# Reading a helical minibinder's interface with a phosphotyrosine phosphatase domain

A methionine closes the target's chain, its flexible, greasy side chain sitting beside a helical surface of leucines and charged residues. The target is a phosphotyrosine protein phosphatase I domain-containing protein from Pseudomonadota, and the binder has 89 residues. All structures and binding effects here are computed, and none is measured.

Target: MSPVPNVLFVSVENALRSQLAEACLRHVSKGRFNAFSCGMPGRVAPTVSPVALEVLHRAGMPIARLSPKSWDLFRVSGPTRMDFVISLDAETASEHPAWASQPELALWSYPPLLWTLTPITNRERRAEQVLLSLQRRIELLVSLHAKVKHRSELRSDLRDLAYM

Starting binder: MREYEGLSVDEQIEVLEEFLRELERLVRELEGVIDERMFRDFRDFRDEFRELIRNFRRAEDHQKAFEEAYRGFRVSKKLANEFLEDYYR

Backbone model:
Amino acid sequence: MSPVPNVLFVSVENALRSQLAEACLRHVSKGRFNAFSCGMPGRVAPTVSPVALEVLHRAGMPIARLSPKSWDLFRVSGPTRMDFVISLDAETASEHPAWASQPELALWSYPPLLWTLTPITNRERRAEQVLLSLQRRIELLVSLHAKVKHRSELRSDLRDLAYM
Amino acid sequence: MREYEGLSVDEQIEVLEEFLRELERLVRELEGVIDERMFRDFRDFRDEFRELIRNFRRAEDHQKAFEEAYRGFRVSKKLANEFLEDYYR
């Protein structure tokens, strides 16, 4: 019996984009995947973005276990090995540590929004758009994974989902 | 992907239009074959692909835009065919 795969979503602050992805995968996969997220040491936000929490609440996706945390928690040998690591911006894709578990890697680029250029009334709408985009890719990842025997078979497909 | 190297912008657009015709066919075949949410994922991608073609000449980097479109099309076609194979098997 194959173990439940572990997926780590990475964004610089671990406040918005990677929290949306973690919550979405946890919800959509219905126990078929374990979802995690993290950010860059020294850049991790003190709390999850209130905008992310509101958008997830409206989407009916549970938020109880969300917290910002450093990628240092995932680079060491321990009980939690990652099967897939998905960076949500170019900075974290280029600067992450070597992961001990040698997971399959992808970049699904969601650049940070310049909130100073985004009116407050549009911030939830833009975060909702990010969630909907992540949800599509996450649903397709779950479907692709169900059809393979080994996660290495997904390497190119995982990466190309960035463009679907 | 290598079979599309060296194309002019006009030739790239012709290839993208062929991809779109195939994607439109696949979306029609998927209706009623997969659940509604997944079907919306493919329909939305088709609409985005159509919009990409409409704006392709204005892209800042045509080769990069073409490669990204090709990669999205490739994985969408692979998924669609797998769903159709499962359904009709």

The binder's helix 2 faces the target's Arg136, Glu139, Leu140 and terminal Met164, while helix 3 runs from Tyr163 past Asp160 and Asp157 to Lys147. Residues numbered above 89 are the target's, and lower ones are the binder's unless stated. Each mutant is built on the baseline, meaning the best design so far.

## 1. E48D + R71L

Upon E48D + R71L, the complex is predicted to form far less readily. In the baseline, Glu48 on helix 2 pairs with Arg136, and Arg71 on helix 3 bridges to Asp160 while resting against Tyr163. Aspartate has less reach and leucine has no charge, so both salt bridges may suffer, but the mutant gives no reliable pose to check.

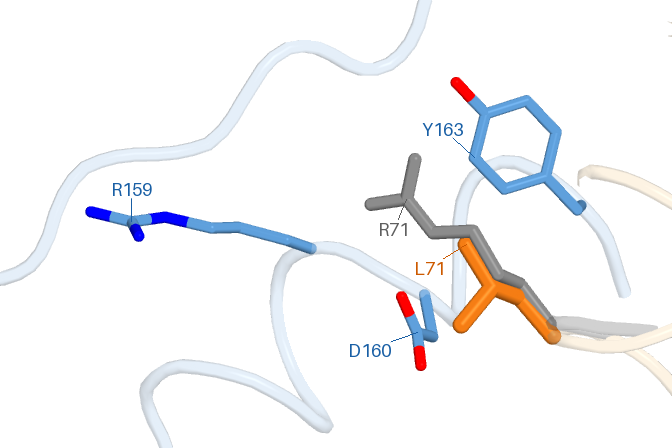
R71L overlaid on the earlier pose near Arg159, Asp160 and Tyr163, with the old side chain gray, the new one orange and target residues blue. Here and below, any dashes link polar atoms that lie close in one sampled model; some don't hold up in repeat predictions, and the text doesn't count them.

## 2. E48K + E68T

The E48K + E68T mutant comes out worse than the baseline in predicted binding. Lys48 gives up the Arg136 salt bridge and only grazes Met164, while Thr68 keeps the Tyr163 contact. Helix 2 also loses packing against Glu139 and Leu140. The charge reversal is the likelier cause, though it is not tested alone.

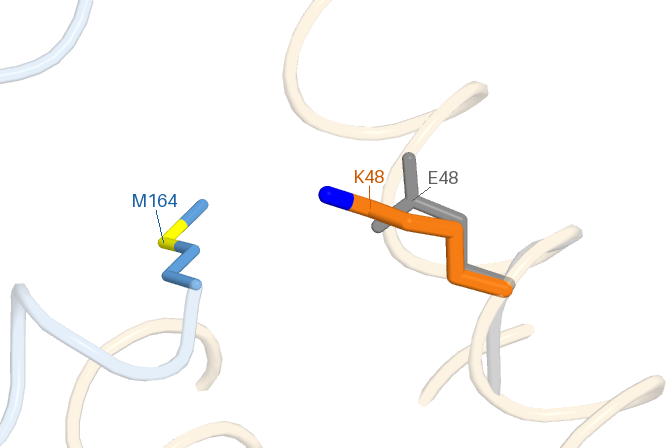
E48K beside Met164, with the old binder overlaid on the new pose.

## 3. D41Y + F45V

With D41Y + F45V in place, modelled binding falls sharply. On helix 2, Asp41 originally lies against Arg136 and Phe45 against Met164. Tyrosine may crowd the first spot and valine may underfill the second, but the placement is too uncertain to tell.

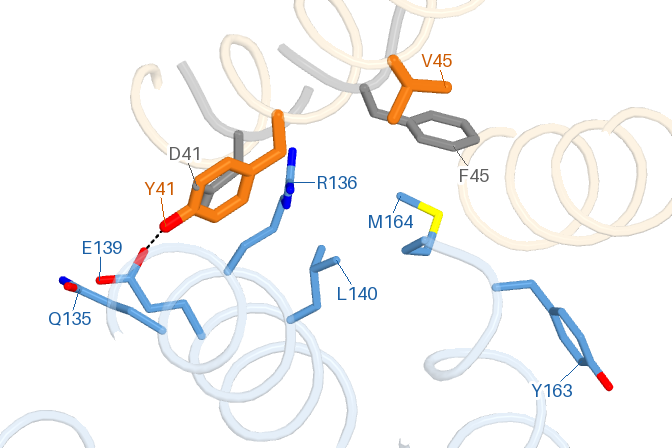
D41Y + F45V near Arg136, Glu139, Leu140 and Met164.

## 4. D41T + R74L

D41T + R74L, compared with the baseline, is predicted to enhance affinity. Asp41 sits close to the like-charged Glu139, whereas neutral Thr41 packs against both Glu139 and Arg136, plausibly relieving repulsion. On helix 3, Leu74 loses arginine's bridges to Asp157 and Asp160 and finds no steady partner. Lys78 replaces Arg71 in pairing with Asp160, and Arg71 hydrogen-bonds to Tyr163. Both substitutions enter the baseline.

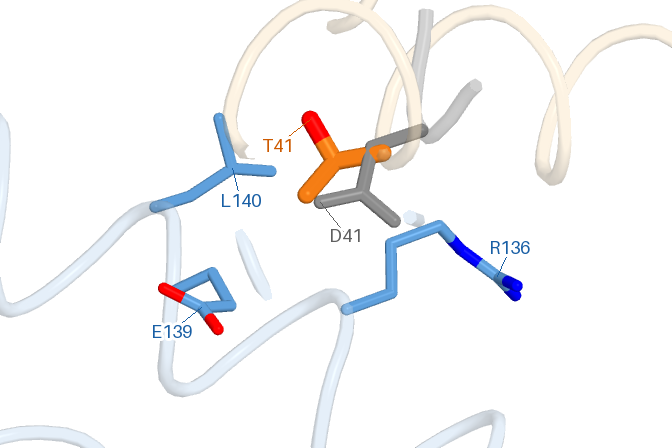
D41T with Arg136, Glu139 and Leu140.

## 5. L52F + E68Q

Upon L52F + E68Q, the modelled complex forms about as readily. In this baseline's pose, Leu52 on helix 2 touches Leu114, and phenylalanine adds Leu117. Gln68 keeps Leu114 and Tyr163 but loses Leu113. Position 68 apparently need not be charged. Neither substitution is kept.

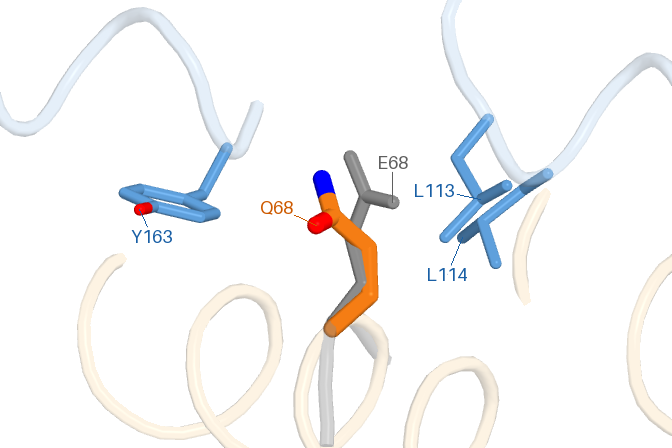
E68Q with Leu113, Leu114 and Tyr163.

## 6. E68K + F83L

For E68K + F83L, the prediction is far worse than for the baseline. Lys68 keeps none of glutamate's steady contacts. Phe83, late in helix 3, spans Leu140, Ser143, Leu144 and Lys147, while the smaller leucine merely brushes Lys147. Lost packing at either end of the helix could explain the drop.

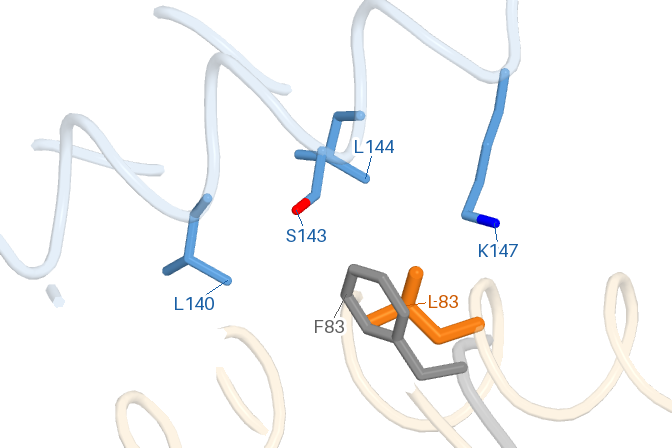
F83L with Leu140, Ser143, Leu144 and Lys147.

## 7. V75Y + F83S

With V75Y + F83S in place, predicted binding drops steeply. Val75 nestles against Asp160 and Met164 in the middle of helix 3, where tyrosine may not fit, and serine removes Phe83's broad nonpolar face. No dependable pose emerges to separate the two.

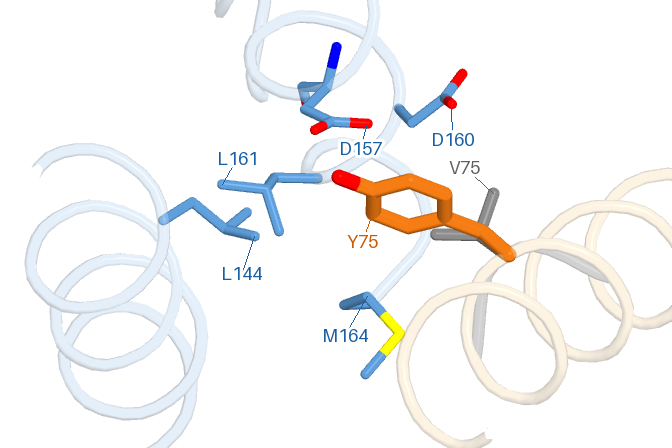
V75Y overlaid on the earlier pose near Asp157, Asp160, Leu161 and Met164.

## 8. R37Y + K78Y

R37Y + K78Y is expected to reduce affinity greatly. Arg37 on helix 2 pairs with Glu139, and Lys78 with Asp157 and Asp160. The mutant cannot be placed with confidence, but tyrosine can replace neither charge, so lost salt bridges are a reasonable guess.

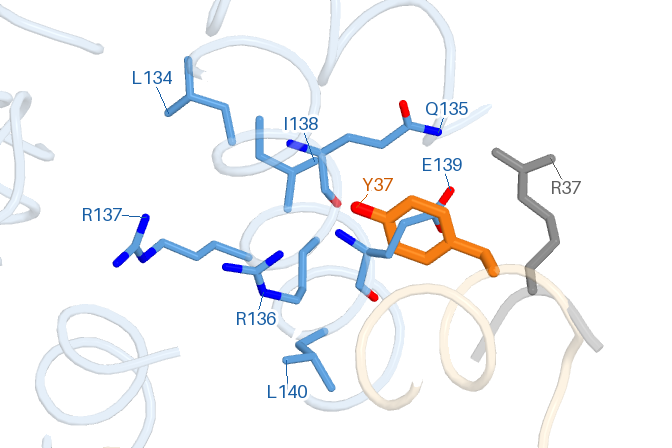
R37Y overlaid on the earlier pose near Gln135, Arg136 and Glu139.

## 9. A65S + S76K

Upon A65S + S76K, the computed complex forms much less readily, with no well-defined pose. Both sites are on helix 3, where Ala65 only skims Leu113 and Leu114 and Ser76 sits against Met164. A long, charged lysine in that close contact seems the more disruptive change.

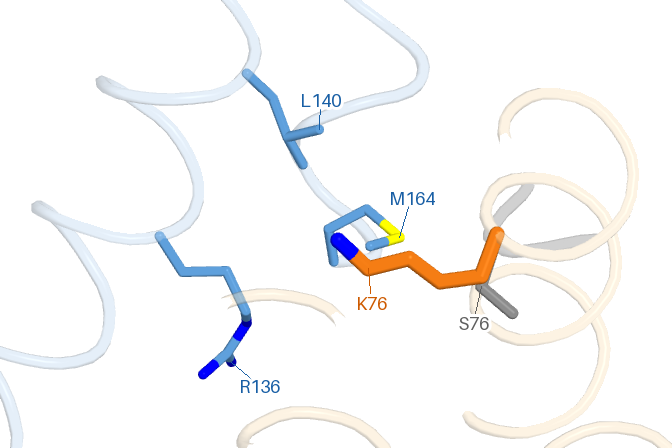
S76K overlaid on the earlier pose near Arg136, Leu140 and Met164.

## 10. R71I + K78N

Against the baseline, R71I + K78N is predicted to bind far worse. Isoleucine cannot make Arg71's hydrogen bond to Tyr163, and asparagine lacks the charge and reach that Lys78 offers the two aspartates. Helix 3 probably needs such polar links, though no trustworthy pose shows what takes their place.

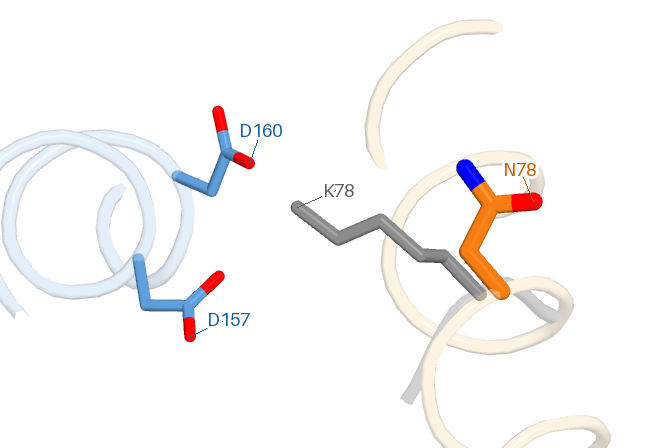
K78N overlaid on the earlier pose near Asp157 and Asp160.

## 11. L74R + E82L

With L74R + E82L in place, predicted binding rises. The restored Arg74 bridges to Asp157 and Asp160 again. Glu82 on helix 3 sits near the like-charged Asp157, whereas Leu82 packs against Lys147, whose long stem can suit a nonpolar neighbour. The pose shifts, with Arg71 regaining Asp160 from Lys78 and Phe42 returning to Met164. Both substitutions improve the charge match, so either may be responsible. This mutant becomes the baseline.

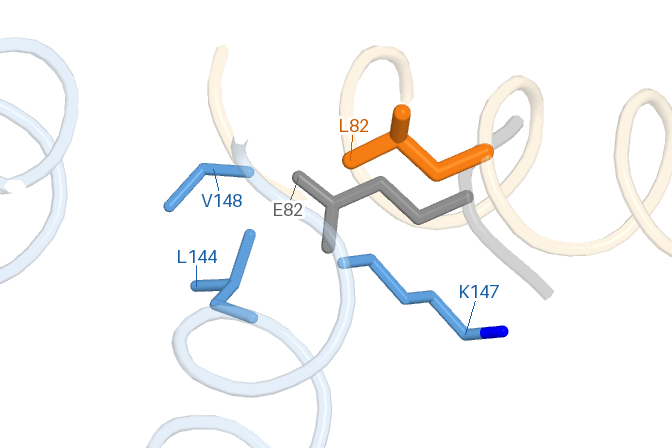
E82L near Leu144, Lys147 and Val148, with the old binder overlaid on the new pose.

## 12. R40H + K78I

R40H + K78I is predicted to cut affinity heavily. Arg40 on helix 2 has no steady partner, and histidine only grazes Arg136. Lys78 bridges to Glu153 and Asp157 in this baseline, while isoleucine makes just glancing contact with Leu144 and Asp157. Those lost bridges are the likely cost.

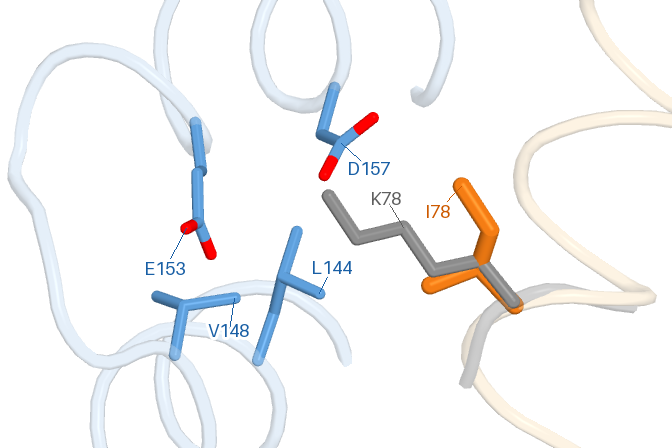
K78I with Leu144, Glu153 and Asp157.

## 13. K78R + L79P

Upon K78R + L79P, the complex is expected to form far less readily. Arg78 keeps Asp157 but loses Glu153, and Arg74 lets go of Asp157. Pro79 retains leucine's contacts with Leu140 and Leu144 but not Ser143. Proline lacks the backbone NH that a helix uses for hydrogen bonding, so it may distort helix 3, leaving arginine's own effect unclear.

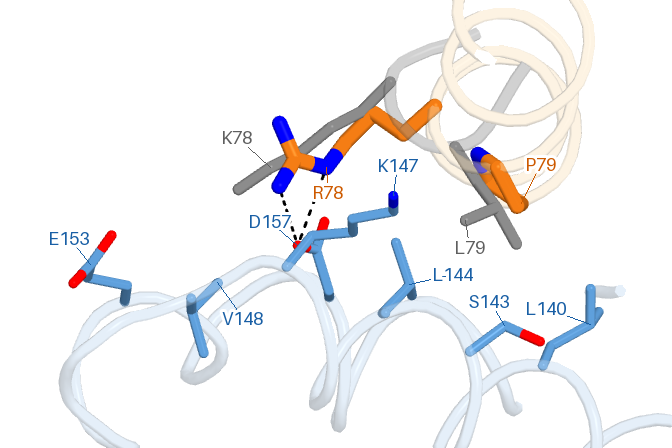
K78R + L79P with Leu140, Ser143, Leu144, Glu153 and Asp157.

## 14. F42M + F45I

F42M + F45I comes out roughly equivalent to the baseline in the model. Both helix 2 phenylalanines touch Met164; Ile45 keeps that contact, while Met42 has no steady one. Ser76 also loses Met164 and Arg74 loses Asp157, while Lys78 gains a hydrogen bond to the Glu153 backbone. The rings appear dispensable, but the baseline stays.

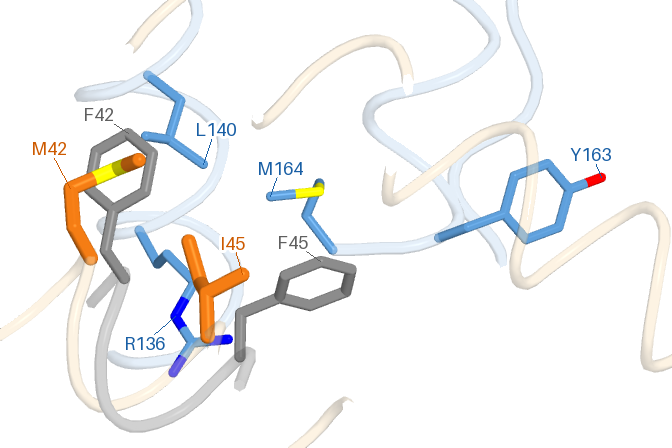
F42M + F45I near Leu140, Tyr163 and Met164.

## 15. R74E + V75M

With R74E + V75M in place, computed binding falls a long way. Glu74 loses both aspartate bridges and has no steady contact. Met75 keeps most of valine's neighbours but loses Leu161. An earlier gain came with leucine at 74, so missing bridges alone seem insufficient to explain this. Repulsion from the aspartates, or methionine's extra length, may matter more.

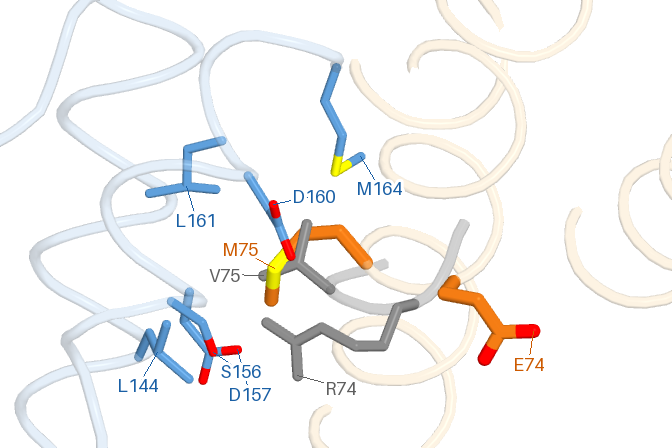
R74E + V75M with Asp157, Asp160, Leu161 and Met164.

## What the target asks of a binder

The best design is mutant 11, which differs from the start by D41T + E82L. It is predicted to bind far better than the starting binder, with a confidently modelled interface.

Final binder: MREYEGLSVDEQIEVLEEFLRELERLVRELEGVIDERMFRTFRDFRDEFRELIRNFRRAEDHQKAFEEAYRGFRVSKKLANLFLEDYYR

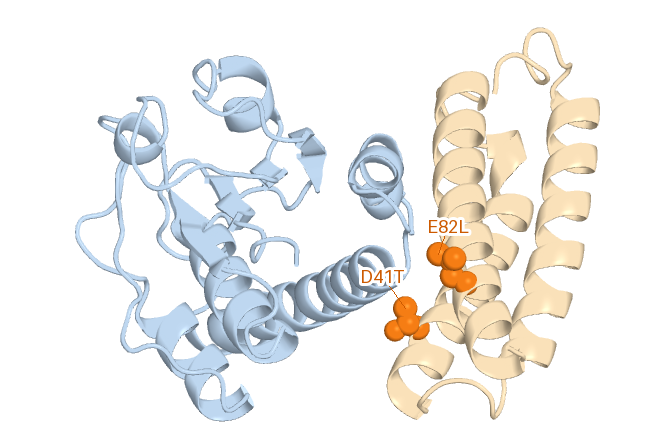
The final complex, with the target pale blue, the binder pale orange and side chains that differ from the start as orange spheres.

Because substitutions come in pairs, advice on any one position is an inference. The predictions favor positive side chains on helix 3 facing Glu153, Asp157 and Asp160: Arg71, Lys78 and preferably Arg74. Elsewhere, Arg37 pairs with Glu139, Asp44 with Arg136 and Asp86 with Lys147.

Between these charges, they favor compact Val75 and Ser76 at Met164, Leu79 on Leu140 and Leu144, and a large nonpolar residue at 83. Methionine at 42 with isoleucine at 45 appears tolerable. Neutral Thr41 and Leu82 are preferred to acids that can approach the target's own carboxylates.

The predictions argue against removing the charge at 71 or 78, reversing it at 48, 68 or 74, enlarging 75 or 76, shrinking Phe83, and putting proline in helix 3.